Biochemist: Which surface does this nanobody cover on its target, a PqqD family peptide modification chaperone from Alphaproteobacteria?

The target sequence: MTEFFSFVSKAEKIRCRPEEAGNHLLYNPRTDLLHIVDLRGKQIFDLCDGRAIDDVVREGCALFEGTASTVAAQQVLDFLCALKRRDLVVMR

The starting nanobody: QVQLQESGGGLVQAGGSLRLSCAVSGSLSSFNRMGWYRQAPGKQREFVASIFGDDWTFYRDSVKGRFTISRDNAKNTVYLQMNSLKPEDTAVYYCNARGYIRINSPSPLDYWGQGTQVTVSS

Modelled complex:
């Protein structure tokens, strides 16, 4: 049975550290890869607490000043997909 | 061109200690992540330890408490202190360097040393 993903959480054991200029480091111990995100990316990552993906998109859009809502929503979705590809979040 | 050269390997009895060094040509401070991998014959290369900055470190569970990674930017050198060595630690140990990954960008190139042999006899 194929299911759409409806919810998103941070992957287990992801380590995080603040960096300069609002950037944050995200380390995945399973891949041994160190990622850097800006403040907006960190804020979106922090929304990934098991809530519905639609809620992450809606709340994430508020982080995009002066951007049309459909464009902002697509950017949040693209970012969540990138996090999933990096094994930084899990989706169900 | 970044080059990594490991040294300090050798033969040691179980329970003994070795300190591996990784000399980095160019500037060690240019790398956010330095680390050690190892590969025993017939096995896949496996993670041993990583260090970011001076003290943000991560270890493979089987070496935690026995191995310590450190870096000295002034000497352009990364170290792996290996204590309480066991026969299962026998492997070629590789130093590895990589930069940050931006989420939407391709991964940066990994840099690898040529390896140093560690043999732990019973």
């Amino acid at each position: 049975m194929t299911e759409f993903f409806s919810f998103v959480s941070k992957a287990e054991k992801i380590r995080c550290r603040p960096e300069e200029a609002g950037n944050h480091l995200l380390y995945n111990p399973r891949t041994d890869l160190l990622h850097i995100v800006d403040l907006r990316g960190k804020q979106i990552f922090d929304l990934c607490d098991g809530r519905a993906i639609d809620d992450v998109v809606r709340e994430g859009c508020a982080l995009f000043e002066g951007t049309a809502s459909t464009v902002a929503a697509q950017q949040v979705l693209d970012f969540l997909c990138a996090l999933k590809r990096r094994d930084l979040v899990v989706m169900r | 061109q970044v080059q990594l050269q490991e040294s300090g390997g050798g033969l040691v009895q179980a329970g003994g200690s070795l300190r591996l060094s990784c000399a980095v040509s160019g500037s060690l401070s240019s790398f956010n992540r330095m680390g050690w991998y190892r590969q025993a014959p017939g096995k896949q290369r496996e993670f041993v330890a990583s260090i970011f900055g001076d003290d943000w470190t991560f270890y493979r569970d089987s070496v935690k408490g026995r191995f310590t990674i450190s870096r000295d930017n002034a000497k352009n050198t990364v170290y792996l202190q290996m204590n309480s060595l066991k026969p299962e630690d026998t492997a070629v140990y590789y130093c590895n360097a990589r930069g940050y990954i931006r989420i939407n960008s391709p991964s940066p190139l990994d840099y690898w040393g040529q390896g140093t042999q560690v043999t732990v006899s019973s």

Structural biologist: It covers a set of strands and a neighboring helix. Numbering each chain sequentially, the framework and CDR1 meet target D32, CDR2 lies over target R15 to R17 and Y27, and CDR3 runs along target L33 to I36 toward the helix bearing R86. All structures and binding outcomes here are computed from models, not measured. Each design is compared with the template, the best one so far.

Biochemist: Binder S50, in CDR2, hydrogen-bonds to target D32. Does S50P at least match the template?

Structural biologist: No, it is predicted to fall short, and no reliable pose emerges. Proline removes the hydroxyl and may distort the backbone.

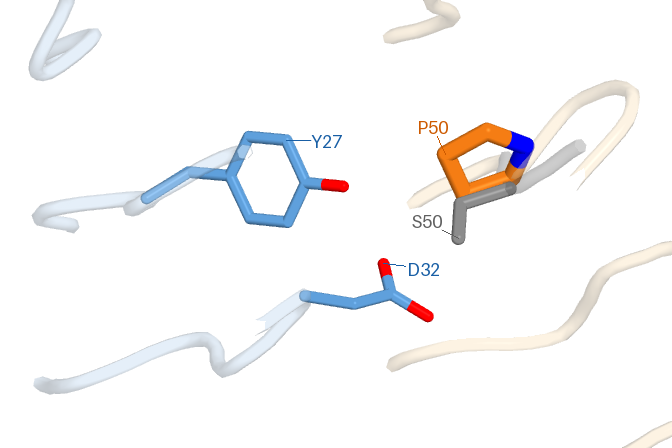
S50P near target Y27 and D32, with the old side chain gray, the new one orange and target residues blue. Here and below, any dashes link polar atoms that lie close in one sampled model; the text counts only contacts that most of the models share.

Biochemist: In CDR3, R98 forms a salt bridge and a hydrogen bond with target D32 and touches L33. I103 nestles against target H35, V37, F79, A82 and L83. Does R98K+I103V improve binding?

Structural biologist: No, predicted binding worsens. The model cannot place the binder with confidence, and this pair alone doesn't show which change is responsible.

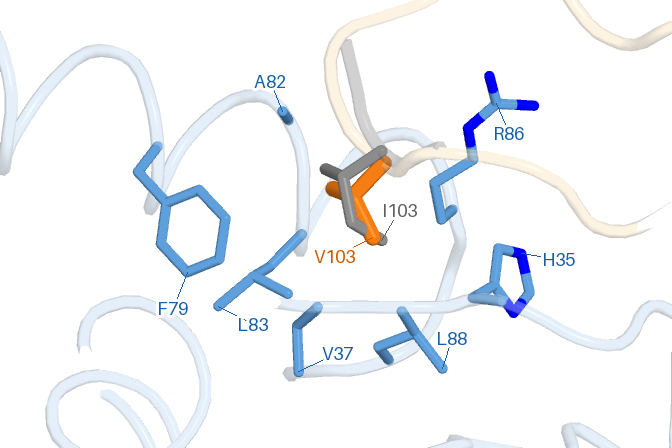
I103V with target H35, V37, F79, A82, L83, R86 and L88.

Biochemist: S107, in CDR3, hydrogen-bonds to target R86. How does S107E compare?

Structural biologist: It probably outperforms the template. Glutamate forms a salt bridge with R86, so complementary charge is the likely gain. S107E joins the template.

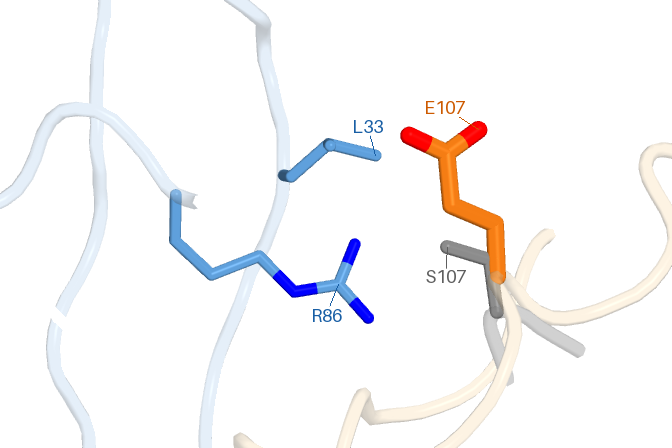
S107E with target L33 and R86.

Biochemist: Back to binder R98, against target D32 and L33. Does R98N enhance affinity?

Structural biologist: No, predicted affinity is diminished. Asparagine keeps no stable contact with the target, presumably because it is short and lacks the charge to pair with D32.

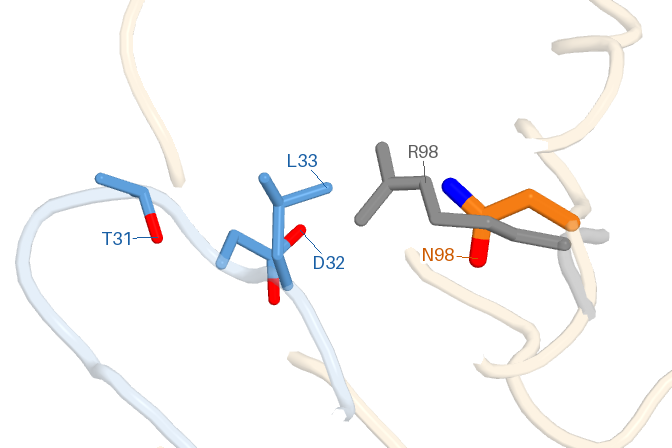
R98N with target T31, D32 and L33.

Biochemist: P106, in CDR3, only grazes target R86. Would P106L be a stronger or weaker candidate?

Structural biologist: Much weaker, the model suggests, with no dependable pose. So faint a contact doesn't explain that, though a bulky side chain may not suit this part of the loop.

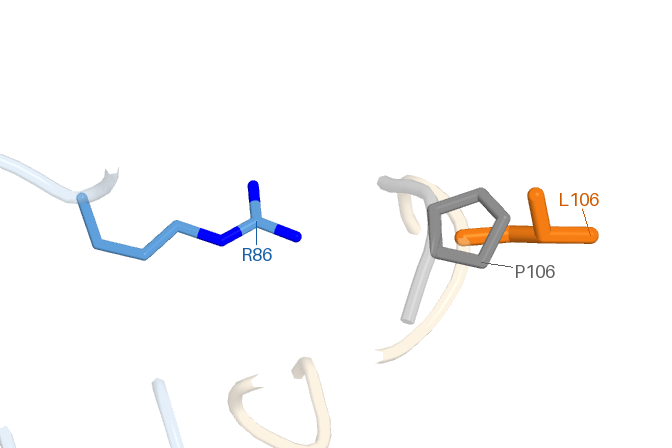
P106L beside target R86.

Biochemist: Binder E107 now pairs with target R86. Is E107Y at least as good as the template?

Structural biologist: No, it falls short in the prediction. Tyrosine rests against target L33, but the salt bridge is gone, and binder I103 loses target L83. The new packing apparently cannot make up for these losses.

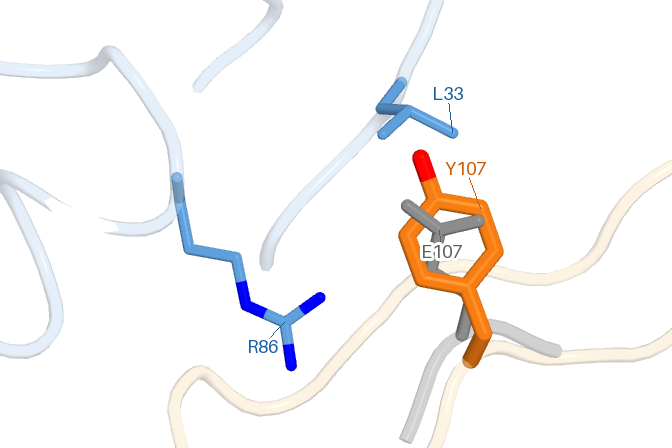
E107Y with target L33 and R86.

Biochemist: W56, in CDR2, lies across target R15, C16, R17 and L25, while R102, in CDR3, touches target I36. Does W56Q+R102F improve binding?

Structural biologist: No, computed binding is far worse, and the pose is unresolved. A broad aromatic surface and a positive charge go together, so this design can't separate their effects.

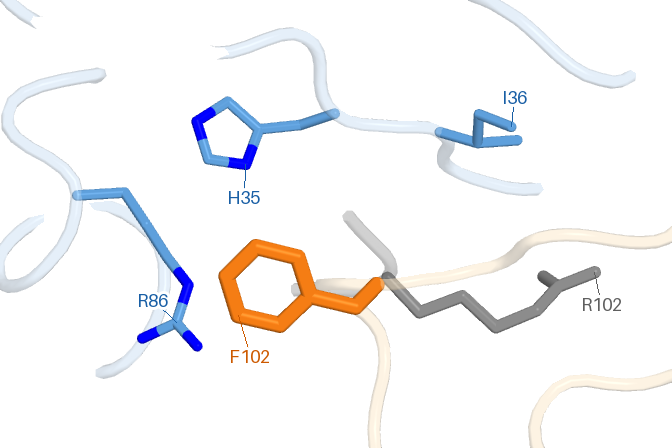
R102F with target H35, I36 and R86.

Biochemist: N104, in CDR3, brushes target A82 and R85. How do you rate N104H?

Structural biologist: It probably matches the template. Histidine leans against target D78 instead, which looks like one peripheral contact traded for another. The template keeps N104.

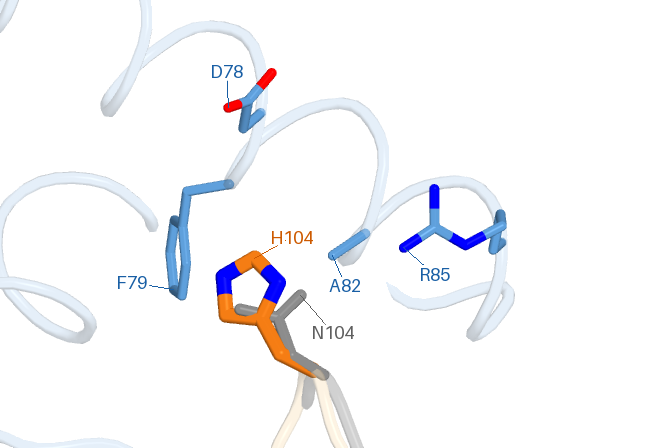
N104H with target D78, F79, A82 and R85.

Biochemist: Does R98K alone raise affinity, at the position that meets target D32 and L33?

Structural biologist: No, affinity is expected to drop. Lysine retains the salt bridge and the hydrogen bond to the D32 backbone, but loses L33. Charge alone seems insufficient; arginine's longer reach and flat guanidinium group may fit better.

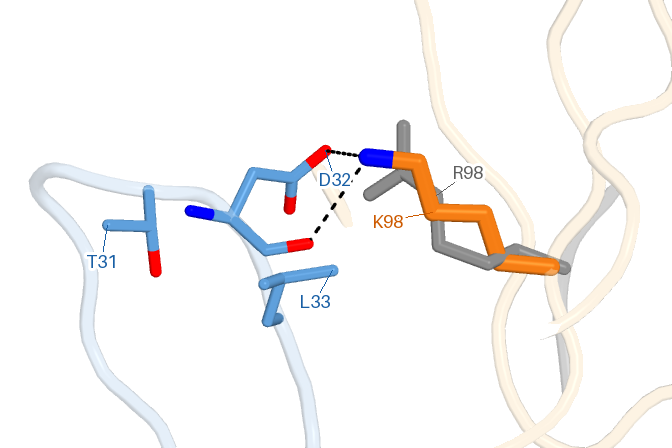
R98K with target T31, D32 and L33.

Biochemist: F58, in CDR2, sits against target R15 and Y27. Is F58P stronger or weaker?

Structural biologist: Weaker, by the prediction. Proline still touches Y27 but no longer R15. The aromatic ring probably helps by spanning both, and proline may also strain the backbone.

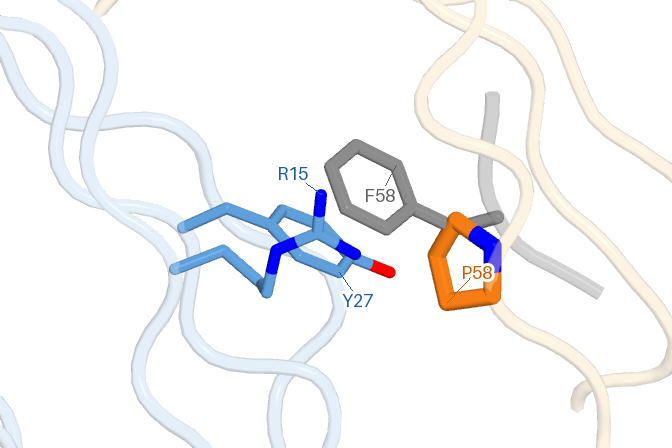
F58P with target R15 and Y27.

Biochemist: Y100, in CDR3, covers target L25, L34 and I36. Does Y100A hold up against the template?

Structural biologist: Yes, it is predicted to match it. Alanine keeps L34 and I36 while giving up L25, and target L33 passes from binder R98 and I101 to binder P108. The large ring appears dispensable, but with no gain the template stays.

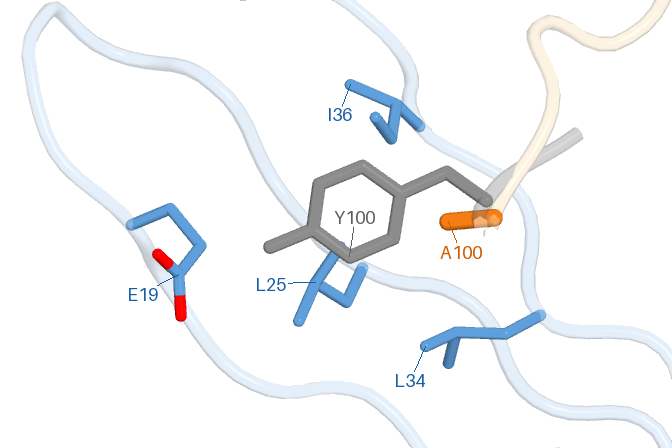
Y100A with target E19, L25, L34 and I36.

Biochemist: Returning to binder F58, on target R15 and Y27, does F58W improve binding?

Structural biologist: No, it's roughly neutral in the model. Tryptophan holds both contacts and adds target P29. Either aromatic seems to cover what matters, and F58 remains.

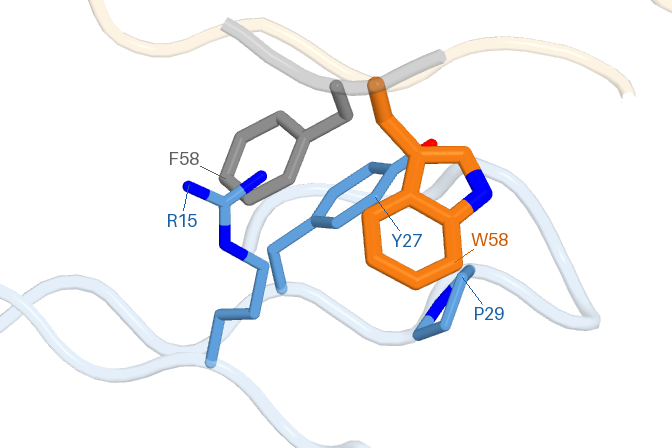
F58W with target R15, Y27 and P29.

Biochemist: In the template, CDR2 residue F52 rests on target L34. What is your assessment of F52K?

Structural biologist: It probably underperforms by a wide margin, and yields no trustworthy pose. A likely cause is putting a charge against a hydrophobic patch, with target R17 nearby to repel it.

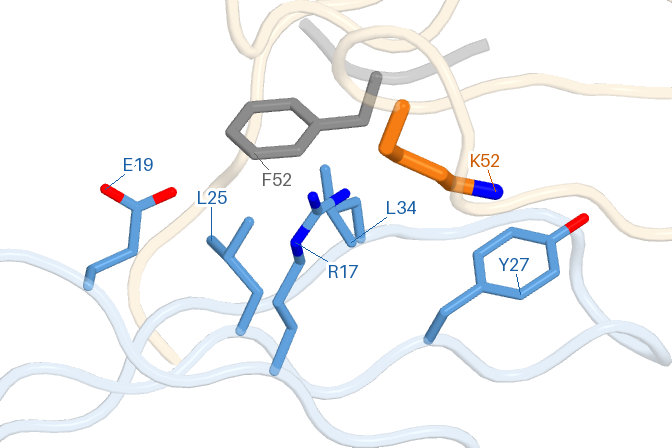
F52K with target R17, E19, L25, Y27 and L34.

Biochemist: Does W56Q by itself enhance affinity, replacing the ring over target R15, C16, R17 and L25?

Structural biologist: No, predicted affinity is greatly diminished, again without a settled pose. Glutamine presumably cannot replace the indole's broad packing. This change could account for the W56Q+R102F result, leaving the effect of R102F unknown.

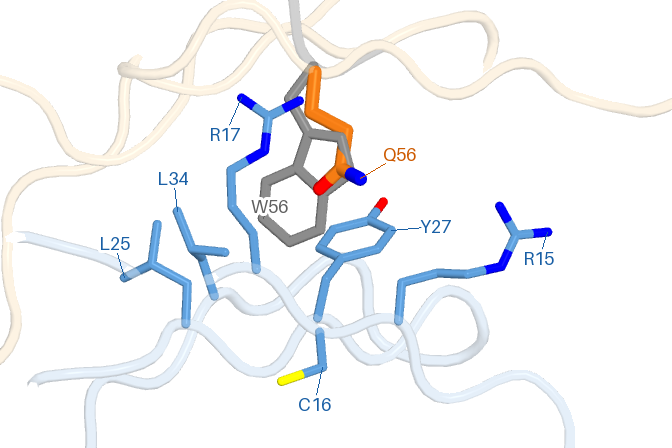
W56Q laid onto the earlier design's pose, with target R15, C16, R17, L25, Y27 and L34.

Biochemist: Binder Y100 touches target L25, L34 and I36. Binder I103 touches target H35, V37, F79, A82 and L83, and its backbone hydrogen-bonds to R86. Would Y100V+I103V be stronger or weaker?

Structural biologist: Stronger, the prediction suggests. V100 trades L25 for H35, while V103 trades V37 for L88 and keeps its bond to R86. Target L33 again shifts from binder R98 and I101 to P108. Compact hydrophobic side chains may seat the loop better, though neither change can be credited alone. Both enter the template.

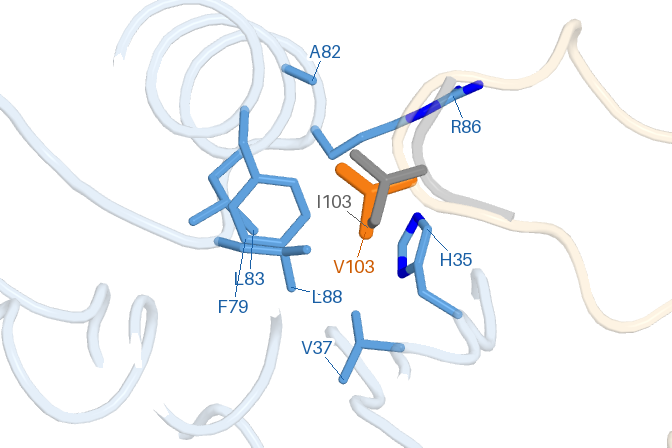
I103V with target H35, V37, F79, A82, L83, R86 and L88.

Biochemist: P108, in CDR3, now lies against target L33. Does P108L at least equal this template?

Structural biologist: No, it is expected to fall short. Leucine still touches L33, but binder E107 loses its salt bridge to target R86, and binder V103 loses target L88. Proline's rigidity may be what positions those residues.

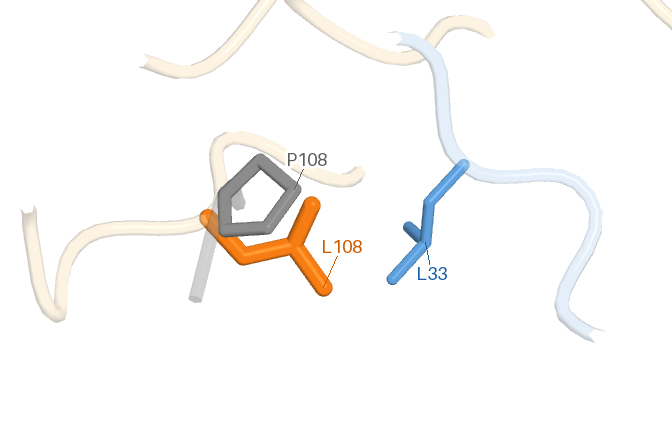
P108L beside target L33.

Biochemist: And does P108N, at that same contact with target L33, improve binding?

Structural biologist: No, modelled binding is far worse. Asparagine makes no lasting target contact. The same salt bridge and L88 contact disappear, and binder W56 loses its touch on target L34. Binder R98 and I101 regain target L33, and V103 picks up target V37, without apparent rescue. Losing both rigidity and nonpolar packing probably costs more than losing rigidity alone.

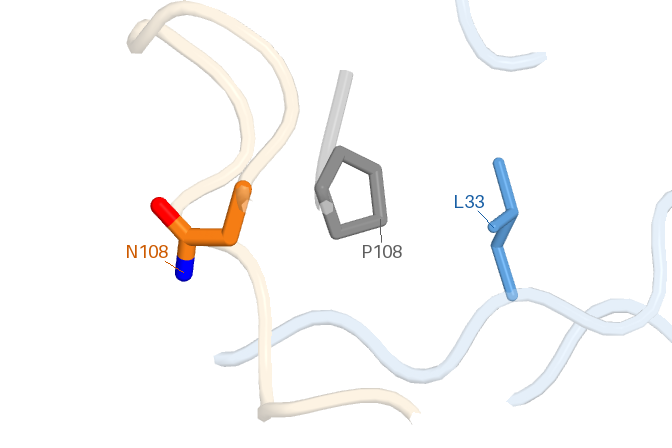
P108N beside target L33.

Biochemist: Binder P106 has only that faint contact with target R86. How does P106G compare?

Structural biologist: It probably outperforms the template. The glycine backbone hydrogen-bonds to R86. Glycine may let the loop adopt a shape that proline restricts and leucine would crowd. P106G is carried forward.

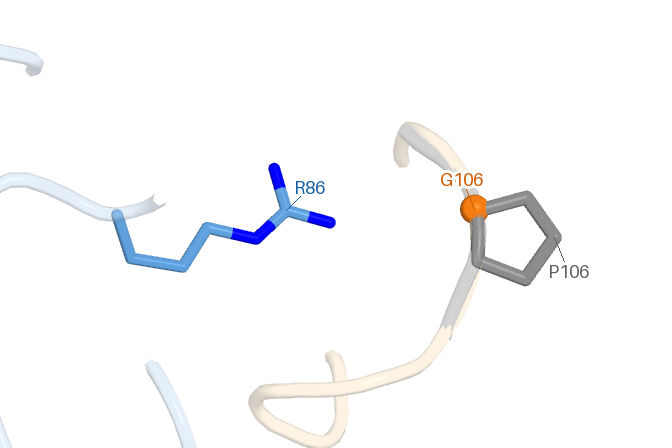
P106G beside target R86.

Biochemist: Which design comes out best overall?

Structural biologist: The one carrying Y100V+I103V+P106G+S107E, all in CDR3. It is predicted to bind far better than the starting nanobody, with a confidently modelled interface.

Its sequence: QVQLQESGGGLVQAGGSLRLSCAVSGSLSSFNRMGWYRQAPGKQREFVASIFGDDWTFYRDSVKGRFTISRDNAKNTVYLQMNSLKPEDTAVYYCNARGVIRVNSGEPLDYWGQGTQVTVSS

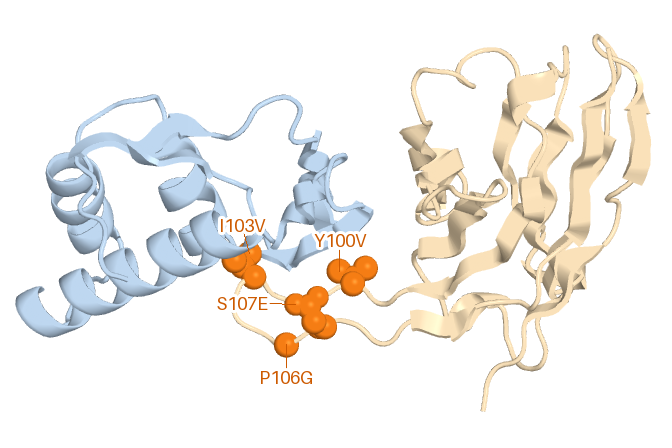
The final complex, with the target pale blue, the binder pale orange and side chains that differ from the start as orange spheres.

Biochemist: So what does this target want from a binder?

Structural biologist: The predictions favor complementary charges around a hydrophobic center. Target D32 pairs with binder R33 and R98, with Y37 and F47 alongside, and arginine is preferred to lysine or asparagine at 98. Target R86 favors glutamate at binder 107 and takes backbone hydrogen bonds from V103, S105 and G106. Target R17 pairs with binder D55, a position left unvaried.

Over the strands, the models favor aromatics in CDR2: F52 on target L25 and L34, W56 across R15 to R17, and phenylalanine or tryptophan at 58. In CDR3, binder I101 bonds backbone to backbone with target L34 and I36, flanked by valines at 100 and 103 that are favored as a pair. Loop shape seems to matter too, with glycine preferred at 106 and proline at 108.

The predictions argue against proline at binder 50 or 58, lysine at 52, glutamine at 56, leucine at 106, leucine or asparagine at 108, and giving up the charge at 107 for extra packing.